Researcher: The target is Kelch-like protein 5, from Arthropoda.

Target sequence: MSKRRDGVGVGVVNGCLYALGGNDSSASNPNFSRFDCVERYDPKTDTWTMVAPMSVPRSEVGVCVLGDRLMAVGGYDGQQCLTLVEAYDPHLNEWEPVAPLKTGRAGLCVAVVKNLTQ

Starting minibinder: SSPDEYLLFEAVIKVARRLGSSSARKLLIPYFIQIAVEPNPNPEIVRLTKEFMRKYFSEEEIREVEEIVEELRQ

Predicted structure:
Amino acid sequence: MSKRRDGVGVGVVNGCLYALGGNDSSASNPNFSRFDCVERYDPKTDTWTMVAPMSVPRSEVGVCVLGDRLMAVGGYDGQQCLTLVEAYDPHLNEWEPVAPLKTGRAGLCVAVVKNLTQ
Amino acid sequence: SSPDEYLLFEAVIKVARRLGSSSARKLLIPYFIQIAVEPNPNPEIVRLTKEFMRKYFSEEEIREVEEIVEELRQ
């Protein structure tokens, strides 16, 4: 990863590893220390590349995969825990908001996917 | 079986070792489920990943994840 980050969300889609958001614990102002940036690791080239950022900076982001899209679920923005859910399309390099989960509690990424597809 | 799945496994392990325990756990659960639910899972990668997960998870927690994998494969 190109930056030191605490509380990074990490997921795997289409053979690449994605690191989402996080917090720079060394920042002088803790209210502005969270990242919206997303980095992709391609093991075939052994490279990290910056891709499209999330809509808001957040740490402790939940990550799961639904189809070919990476889901960024909730997180912490420095003030509150979020119910925001966004989906990343690797072919378009775009994030879009999706309906927030009512309870946010799935325990695991798989349980969230099952609830969404019923 | 592809060399790409071993490269990805090595990348996941490398990243997990650099993360704090909380973030490593959040990476390892969905990754393990993904590789174990594949129609033709690579049993060596599944075994190695489960062994690595013992650094972060109790046997009971790992069993709970395996139960989810079994449910998803049905």

Modeller: Every structure and outcome here is a computational prediction, and none comes from an assay.

Researcher: What does Asp4Tyr do in the binder's first helix?

Modeller: It is predicted to be tolerated, with no real gain. Asp4 forms a salt bridge with the target's Lys44. Tyrosine gives that up but lies against both Pro43 and Lys44 of the same target loop, which may compensate. The working design keeps Asp4.

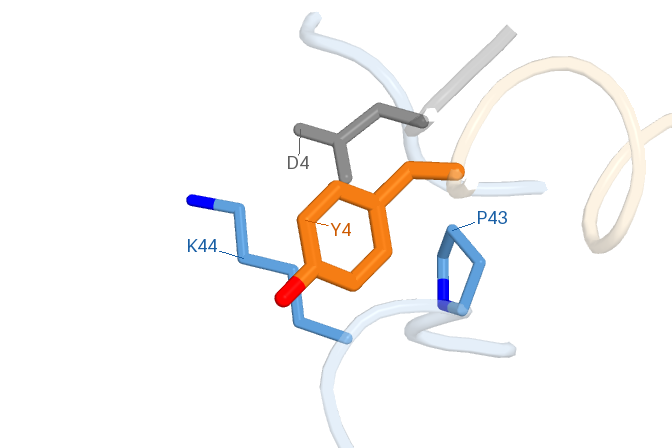
Asp4Tyr beside target Pro43 and Lys44, with the old side chain gray, the new one orange and target residues blue. The close-ups each come from a single predicted structure, whose polar contacts are dashed; only those that persist from model to model count as bonds in the text.

Researcher: And Ala11Leu, further along that helix?

Modeller: That candidate underperforms in silico. Ala11 rests against the target's Tyr41, whereas the leucine version has no reliable docked position. There may be too little room for a larger side chain, and alanine stays.

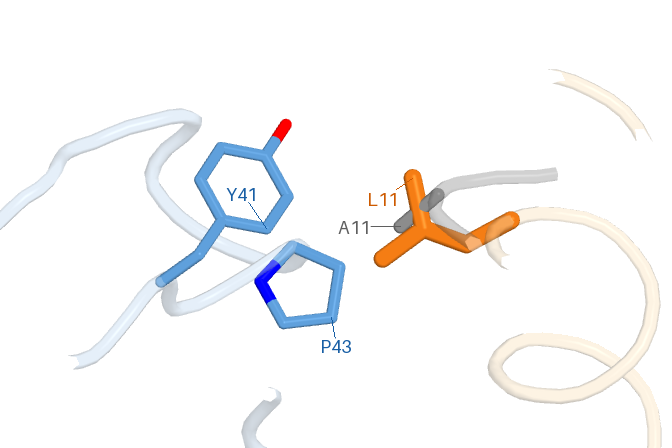
Ala11Leu with target Tyr41 and Pro43.

Researcher: How does Pro30Leu fare in the second helix?

Modeller: It is predicted to stabilize the complex greatly. Pro30 makes no lasting contact, while leucine reaches Gly11 and Val63 on the target's strands. The binder also shifts: Ala11 gains target Pro43 as Leu7 loses it, and Leu19 meets target Val10. Leucine probably covers a hydrophobic patch, and replacing proline may also steady the helix. This becomes the working design.

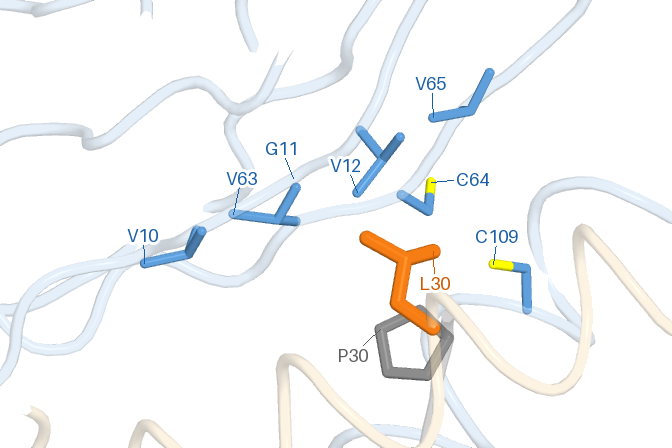
Pro30Leu among target residues including Gly11, Val63 and Val65.

Researcher: With Leu30 in place, what about Ala11Ile?

Modeller: It is predicted to be severely damaging. Ala11 now sits against target Tyr41 and Pro43, and with isoleucine the binder cannot be placed with confidence. Together with the leucine result, this suggests a close fit that suits a small residue. Ala11 remains.

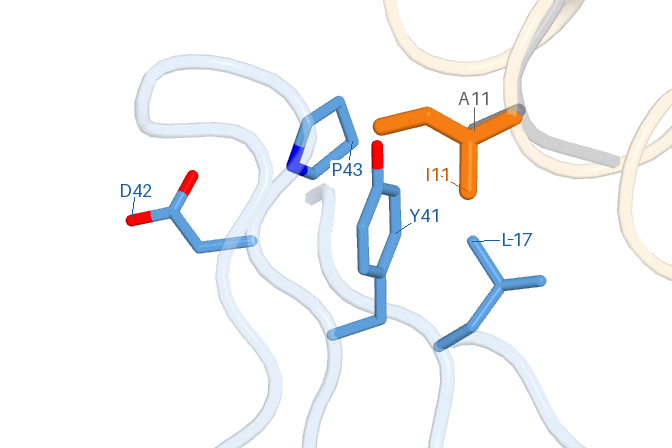
Ala11Ile laid onto the earlier design's pose, near target Leu17, Tyr41 and Pro43.

Researcher: What happens with Leu8Trp/Ser23His/Lys26Phe/Leu27Ile?

Modeller: The combination underperforms badly in silico and is dropped. In the working design, Leu8 contacts target Val12 and Gly15, Ser23 hydrogen-bonds to the backbone of target Val8, Lys26 pairs with target Glu60, and Leu27 touches target Val10. The candidate has no dependable binding mode. Added bulk or the missing charge could be responsible, but no single substitution can be blamed.

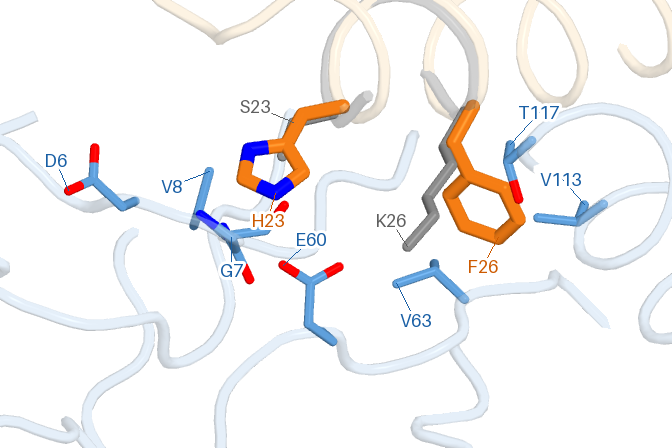
Lys26Phe and Ser23His laid onto the earlier design's pose, near target Gly7, Val8 and Glu60.

Researcher: And Leu27Met alone?

Modeller: It is predicted to be neutral. Methionine meets the target's Val10 just as leucine does, so one flexible hydrophobic side chain seems to stand in for the other. The working design is unchanged.

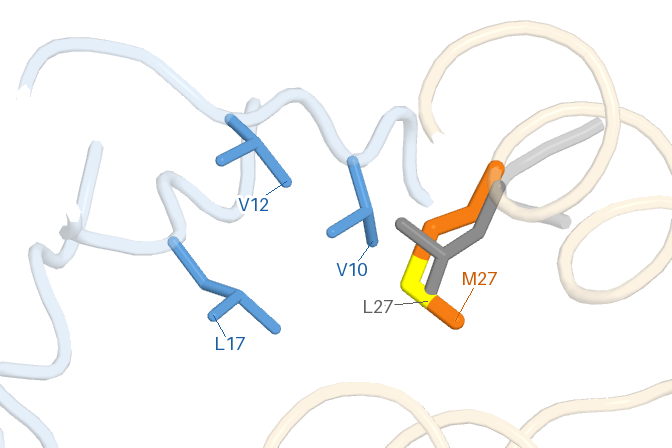
Leu27Met with target Val10, Val12 and Leu17.

Researcher: What does Asp4Val do?

Modeller: It is predicted to destabilize the complex strongly, so Asp4 stays. Valine cannot form the salt bridge to target Lys44, and no trustworthy arrangement emerges. Charge alone is an incomplete explanation, since tyrosine is tolerated in the starting design. Perhaps short, branched valine offers too little surface to make up the loss.

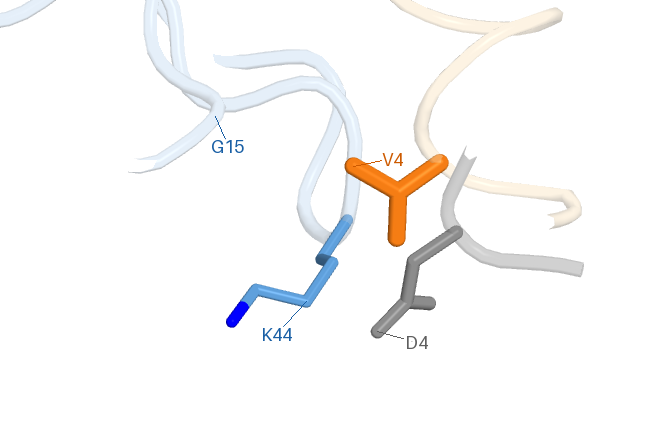
Asp4Val near target Gly15 and Lys44.

Researcher: How about Ser22Arg, in the second helix?

Modeller: It performs about level with the working design in silico and is not adopted. Ser22 only grazes the target's Glu60, and arginine extends to form a salt bridge. That may add little because the binder's Lys26 already pairs with the same glutamate.

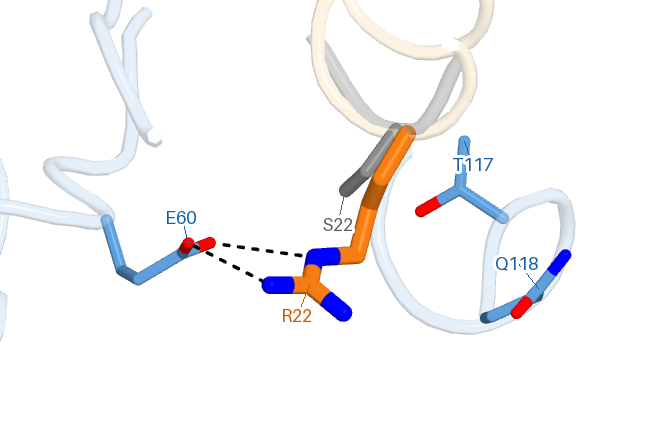
Ser22Arg with target Glu60, Thr117 and Gln118.

Researcher: What of Asp4Lys/Leu8Trp/Lys26Asn/Phe57Met?

Modeller: This set is predicted to be highly damaging and is discarded. Its placement on the target is uncertain. Chemically, it removes the partners of target Lys44 and Glu60, puts a positive charge near Lys44, and enlarges the residue facing target Val12 and Gly15. The binder's Phe57 lies in a loop with no stable target contact. The individual effects cannot be separated.

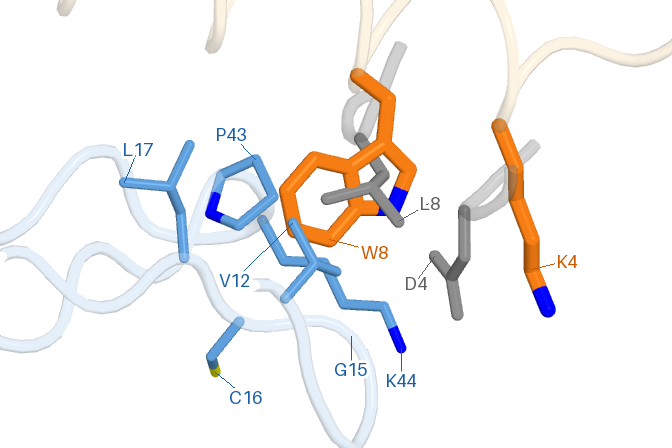
Leu8Trp and Asp4Lys near target Val12, Gly15, Pro43 and Lys44.

Researcher: And Ile29Thr?

Modeller: It is predicted to be tolerated, without improving anything. Ile29, in the second helix, leans on the target's helical Leu116, and the smaller, more polar threonine lets go of it. That contact apparently contributes little here. The working design retains isoleucine.

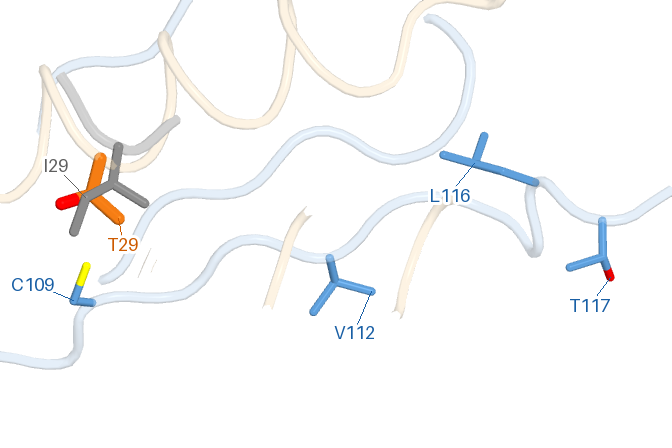
Ile29Thr near target Val112 and Leu116.

Researcher: What does Leu27Phe do?

Modeller: It outperforms the working design in silico and is carried forward. Leucine reaches only target Val10, but the phenyl ring spreads across Val10, Gly11, Val12 and Leu17. The binder's own Val12 loses its contact with target Leu17. The broad ring probably covers this hydrophobic strand surface more fully than leucine or methionine can.

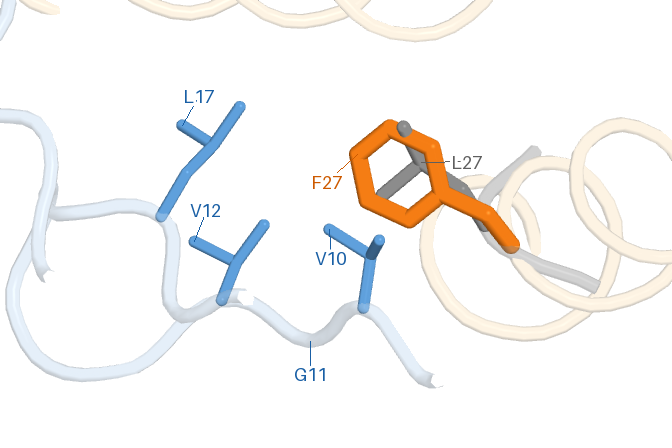
Leu27Phe with target Val10, Gly11, Val12 and Leu17.

Researcher: How does Ser22Arg fare alongside Phe27?

Modeller: Again it is predicted to be neutral, and Ser22 stays. Serine has no persistent contact here, while arginine bridges to target Glu60. Elsewhere, the binder's Arg25 hydrogen-bonds to the backbone of target Leu116, Lys26 meets target Val113, and Ile29 meets Leu116. The contacts do not explain why these additions bring no gain.

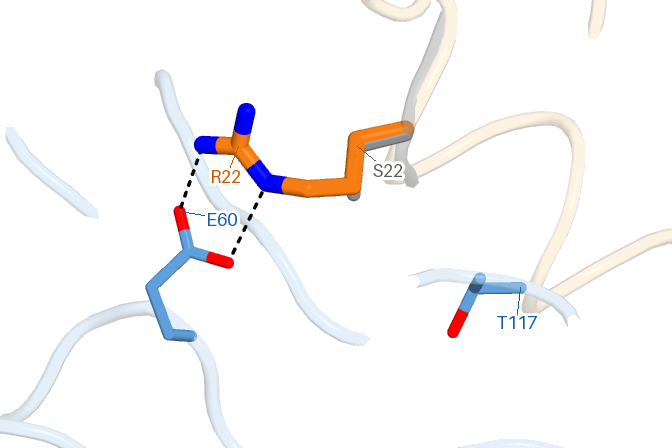
Ser22Arg with target Glu60 and Thr117.

Researcher: And Pro3Ala/Ser22Arg/Ser23Asp/Tyr31His?

Modeller: Together they are predicted to be advantageous, and all four enter the working design. Position 3 stays clear of the target, and Arg22 pairs with target Glu60. Where Ser23 hydrogen-bonds to the backbone of target Val8, Asp23 bonds to that of Gly7 and nestles against both, despite the like charge of Glu60 nearby. His31 settles against target Val12, which tyrosine only brushes, while Phe27 loses target Gly11. Arg22 is neutral alone, so the gain probably needs at least one of the others, though which is unresolved.

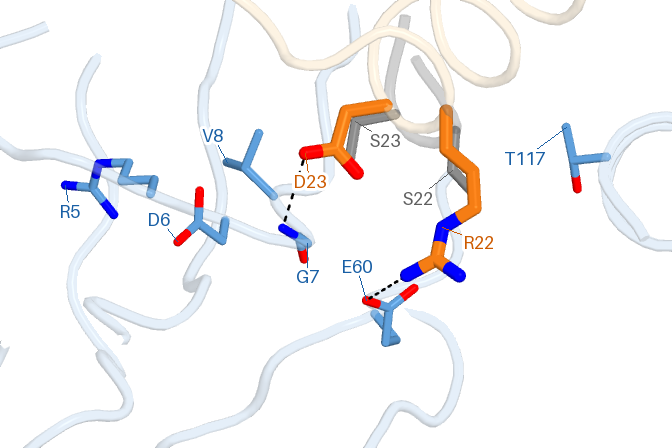
Ser23Asp and Ser22Arg near target Gly7, Val8 and Glu60.

Researcher: What about Val15Ala/Arg22Met/Ile68Thr/Leu72Ala?

Modeller: That candidate underperforms by a wide margin in silico and is set aside. Val15, in the first helix, contacts target Leu17 and Trp48, whereas alanine scarcely reaches Leu17. Met22 loses the Glu60 salt bridge. In the fourth helix, Thr68 keeps isoleucine's contact with target Val112, but Ala72 loses leucine's with target Leu108. The binder's Leu7 and Asp23 also part from target Pro43 and Val8, respectively. Thinner hydrophobic packing is a plausible cause, though no substitution is isolated.

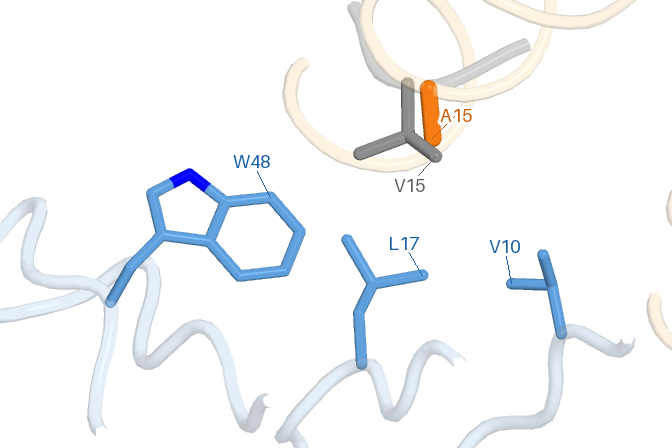
Val15Ala with target Val10, Leu17 and Trp48.

Researcher: How does Gln34Met/Glu61Trp/Glu64Arg/Val65Leu compare?

Modeller: It is predicted to destabilize the complex and is not kept. Gln34, in the second helix, hydrogen-bonds to the backbone of target Val12 and lies against target Val65. Methionine preserves only the nonpolar contact. In the binder's fourth helix, position 61 touches nothing steadily either way, and positions 64 and 65 lose faint contacts with target Leu116. The missing hydrogen bond may matter, but the other substitutions could contribute.

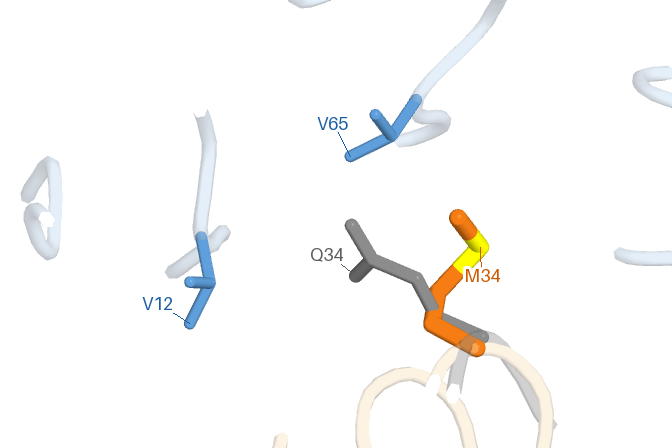
Gln34Met with target Val12 and Val65.

Researcher: And Leu19Asp, in the loop between the first two helices?

Modeller: It is predicted to be very damaging, so Leu19 remains. Leucine only skims target Met1, Val8 and Val10, yet with aspartate the docking becomes unreliable. A charge may be costly beside these nonpolar residues, or leucine may support the binder's own fold.

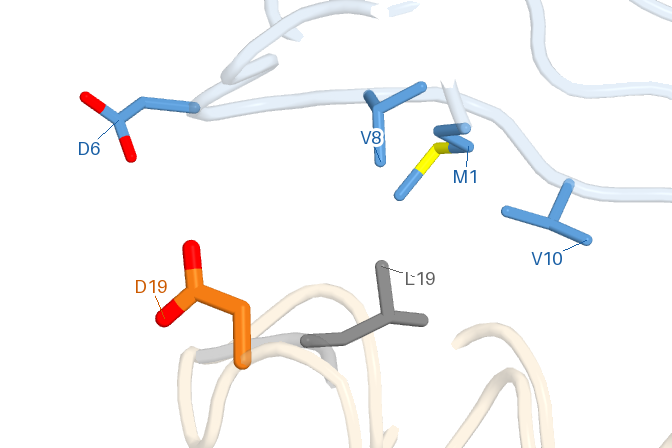
Leu19Asp laid onto the earlier design's pose, near target Met1, Asp6, Val8 and Val10.

Researcher: What does Leu7Val/Asp23Asn/Phe27Tyr/Ile33Leu do?

Modeller: It underperforms sharply in silico and is not retained. In the working design, Leu7 lies along target Pro43 and Lys44, Asp23 holds the Gly7 backbone, Phe27 covers target Val10, Val12 and Leu17, and Ile33 lightly touches target Val112. No convincing complex emerges for the candidate. Each substitution looks conservative, but a hydroxyl on the hydrophobic patch or a shorter residue at position 7 could be costly. The cause remains open.

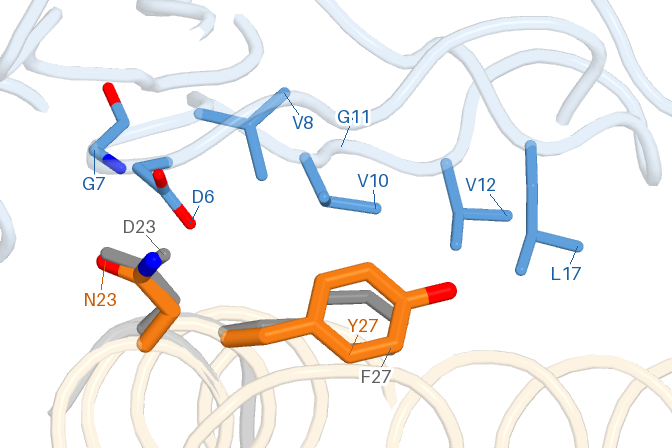
Asp23Asn and Phe27Tyr laid onto the earlier design's pose, near target Gly7, Val10, Val12 and Leu17.

Researcher: And Leu8Phe?

Modeller: It is predicted to destabilize the complex markedly, and Leu8 stays. Leucine fits against target Val12 and Gly15, while phenylalanine keeps only Gly15. The rigid ring may fit this spot poorly. Both candidates containing Trp8 are consistent with that, although they carry other substitutions.

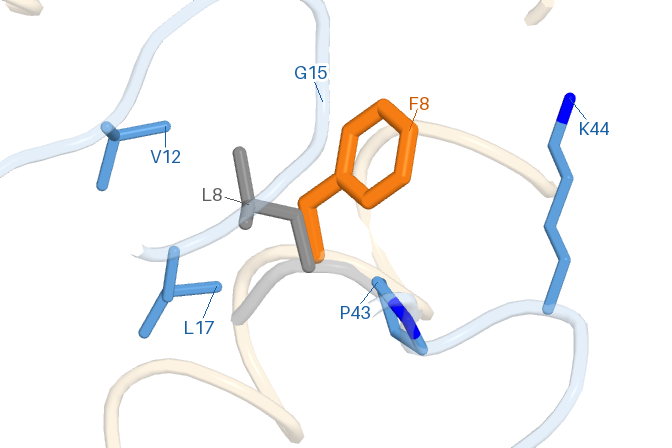
Leu8Phe near target Val12, Gly15 and Leu17.

Researcher: Which design comes out best overall?

Modeller: The one carrying Pro3Ala/Ser22Arg/Ser23Asp/Leu27Phe/Pro30Leu/Tyr31His. It far outperforms the starting design in silico, and its interface is predicted with confidence.

Final sequence: SSADEYLLFEAVIKVARRLGSRDARKFLILHFIQIAVEPNPNPEIVRLTKEFMRKYFSEEEIREVEEIVEELRQ

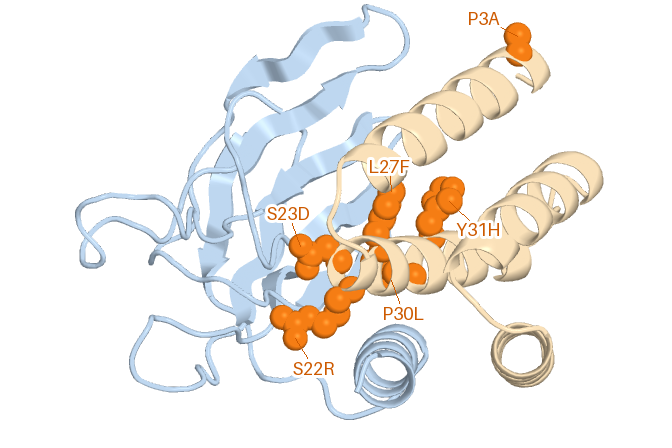
The final complex, with the target pale blue, the binder pale orange and side chains that differ from the start as orange spheres.

Researcher: What does this target want from a binder?

Modeller: The predictions chiefly favor well-fitted hydrophobic side chains on its strands: leucine at binder position 30 against target Val63, and phenylalanine at 27 over target Val10, Val12 and Leu17. In the first helix, they favor leucine at 8 and a small alanine at 11, facing target Tyr41 and Pro43. Binder Val15, Ile68 and Leu72 extend the nonpolar contact to target Trp48, Val112 and Leu108, respectively, though their separate value is untested.

Around this patch, the modelled interface pairs binder Asp4 with target Lys44, Lys14 with target Asp46, and Arg22 and Lys26 with target Glu60. Asp23 and Gln34 hydrogen-bond to the target's backbone, and His31 rests against its Val12. Extra contacts do not guarantee a predicted gain, as Arg22 alone shows.

The predictions argue against larger aliphatic residues at 11, aromatic rings at 8, valine at 4 and a negative charge at 19. Less certainly, they also disfavor shrinking several hydrophobic contact residues at once or giving up the hydrogen bond from Gln34.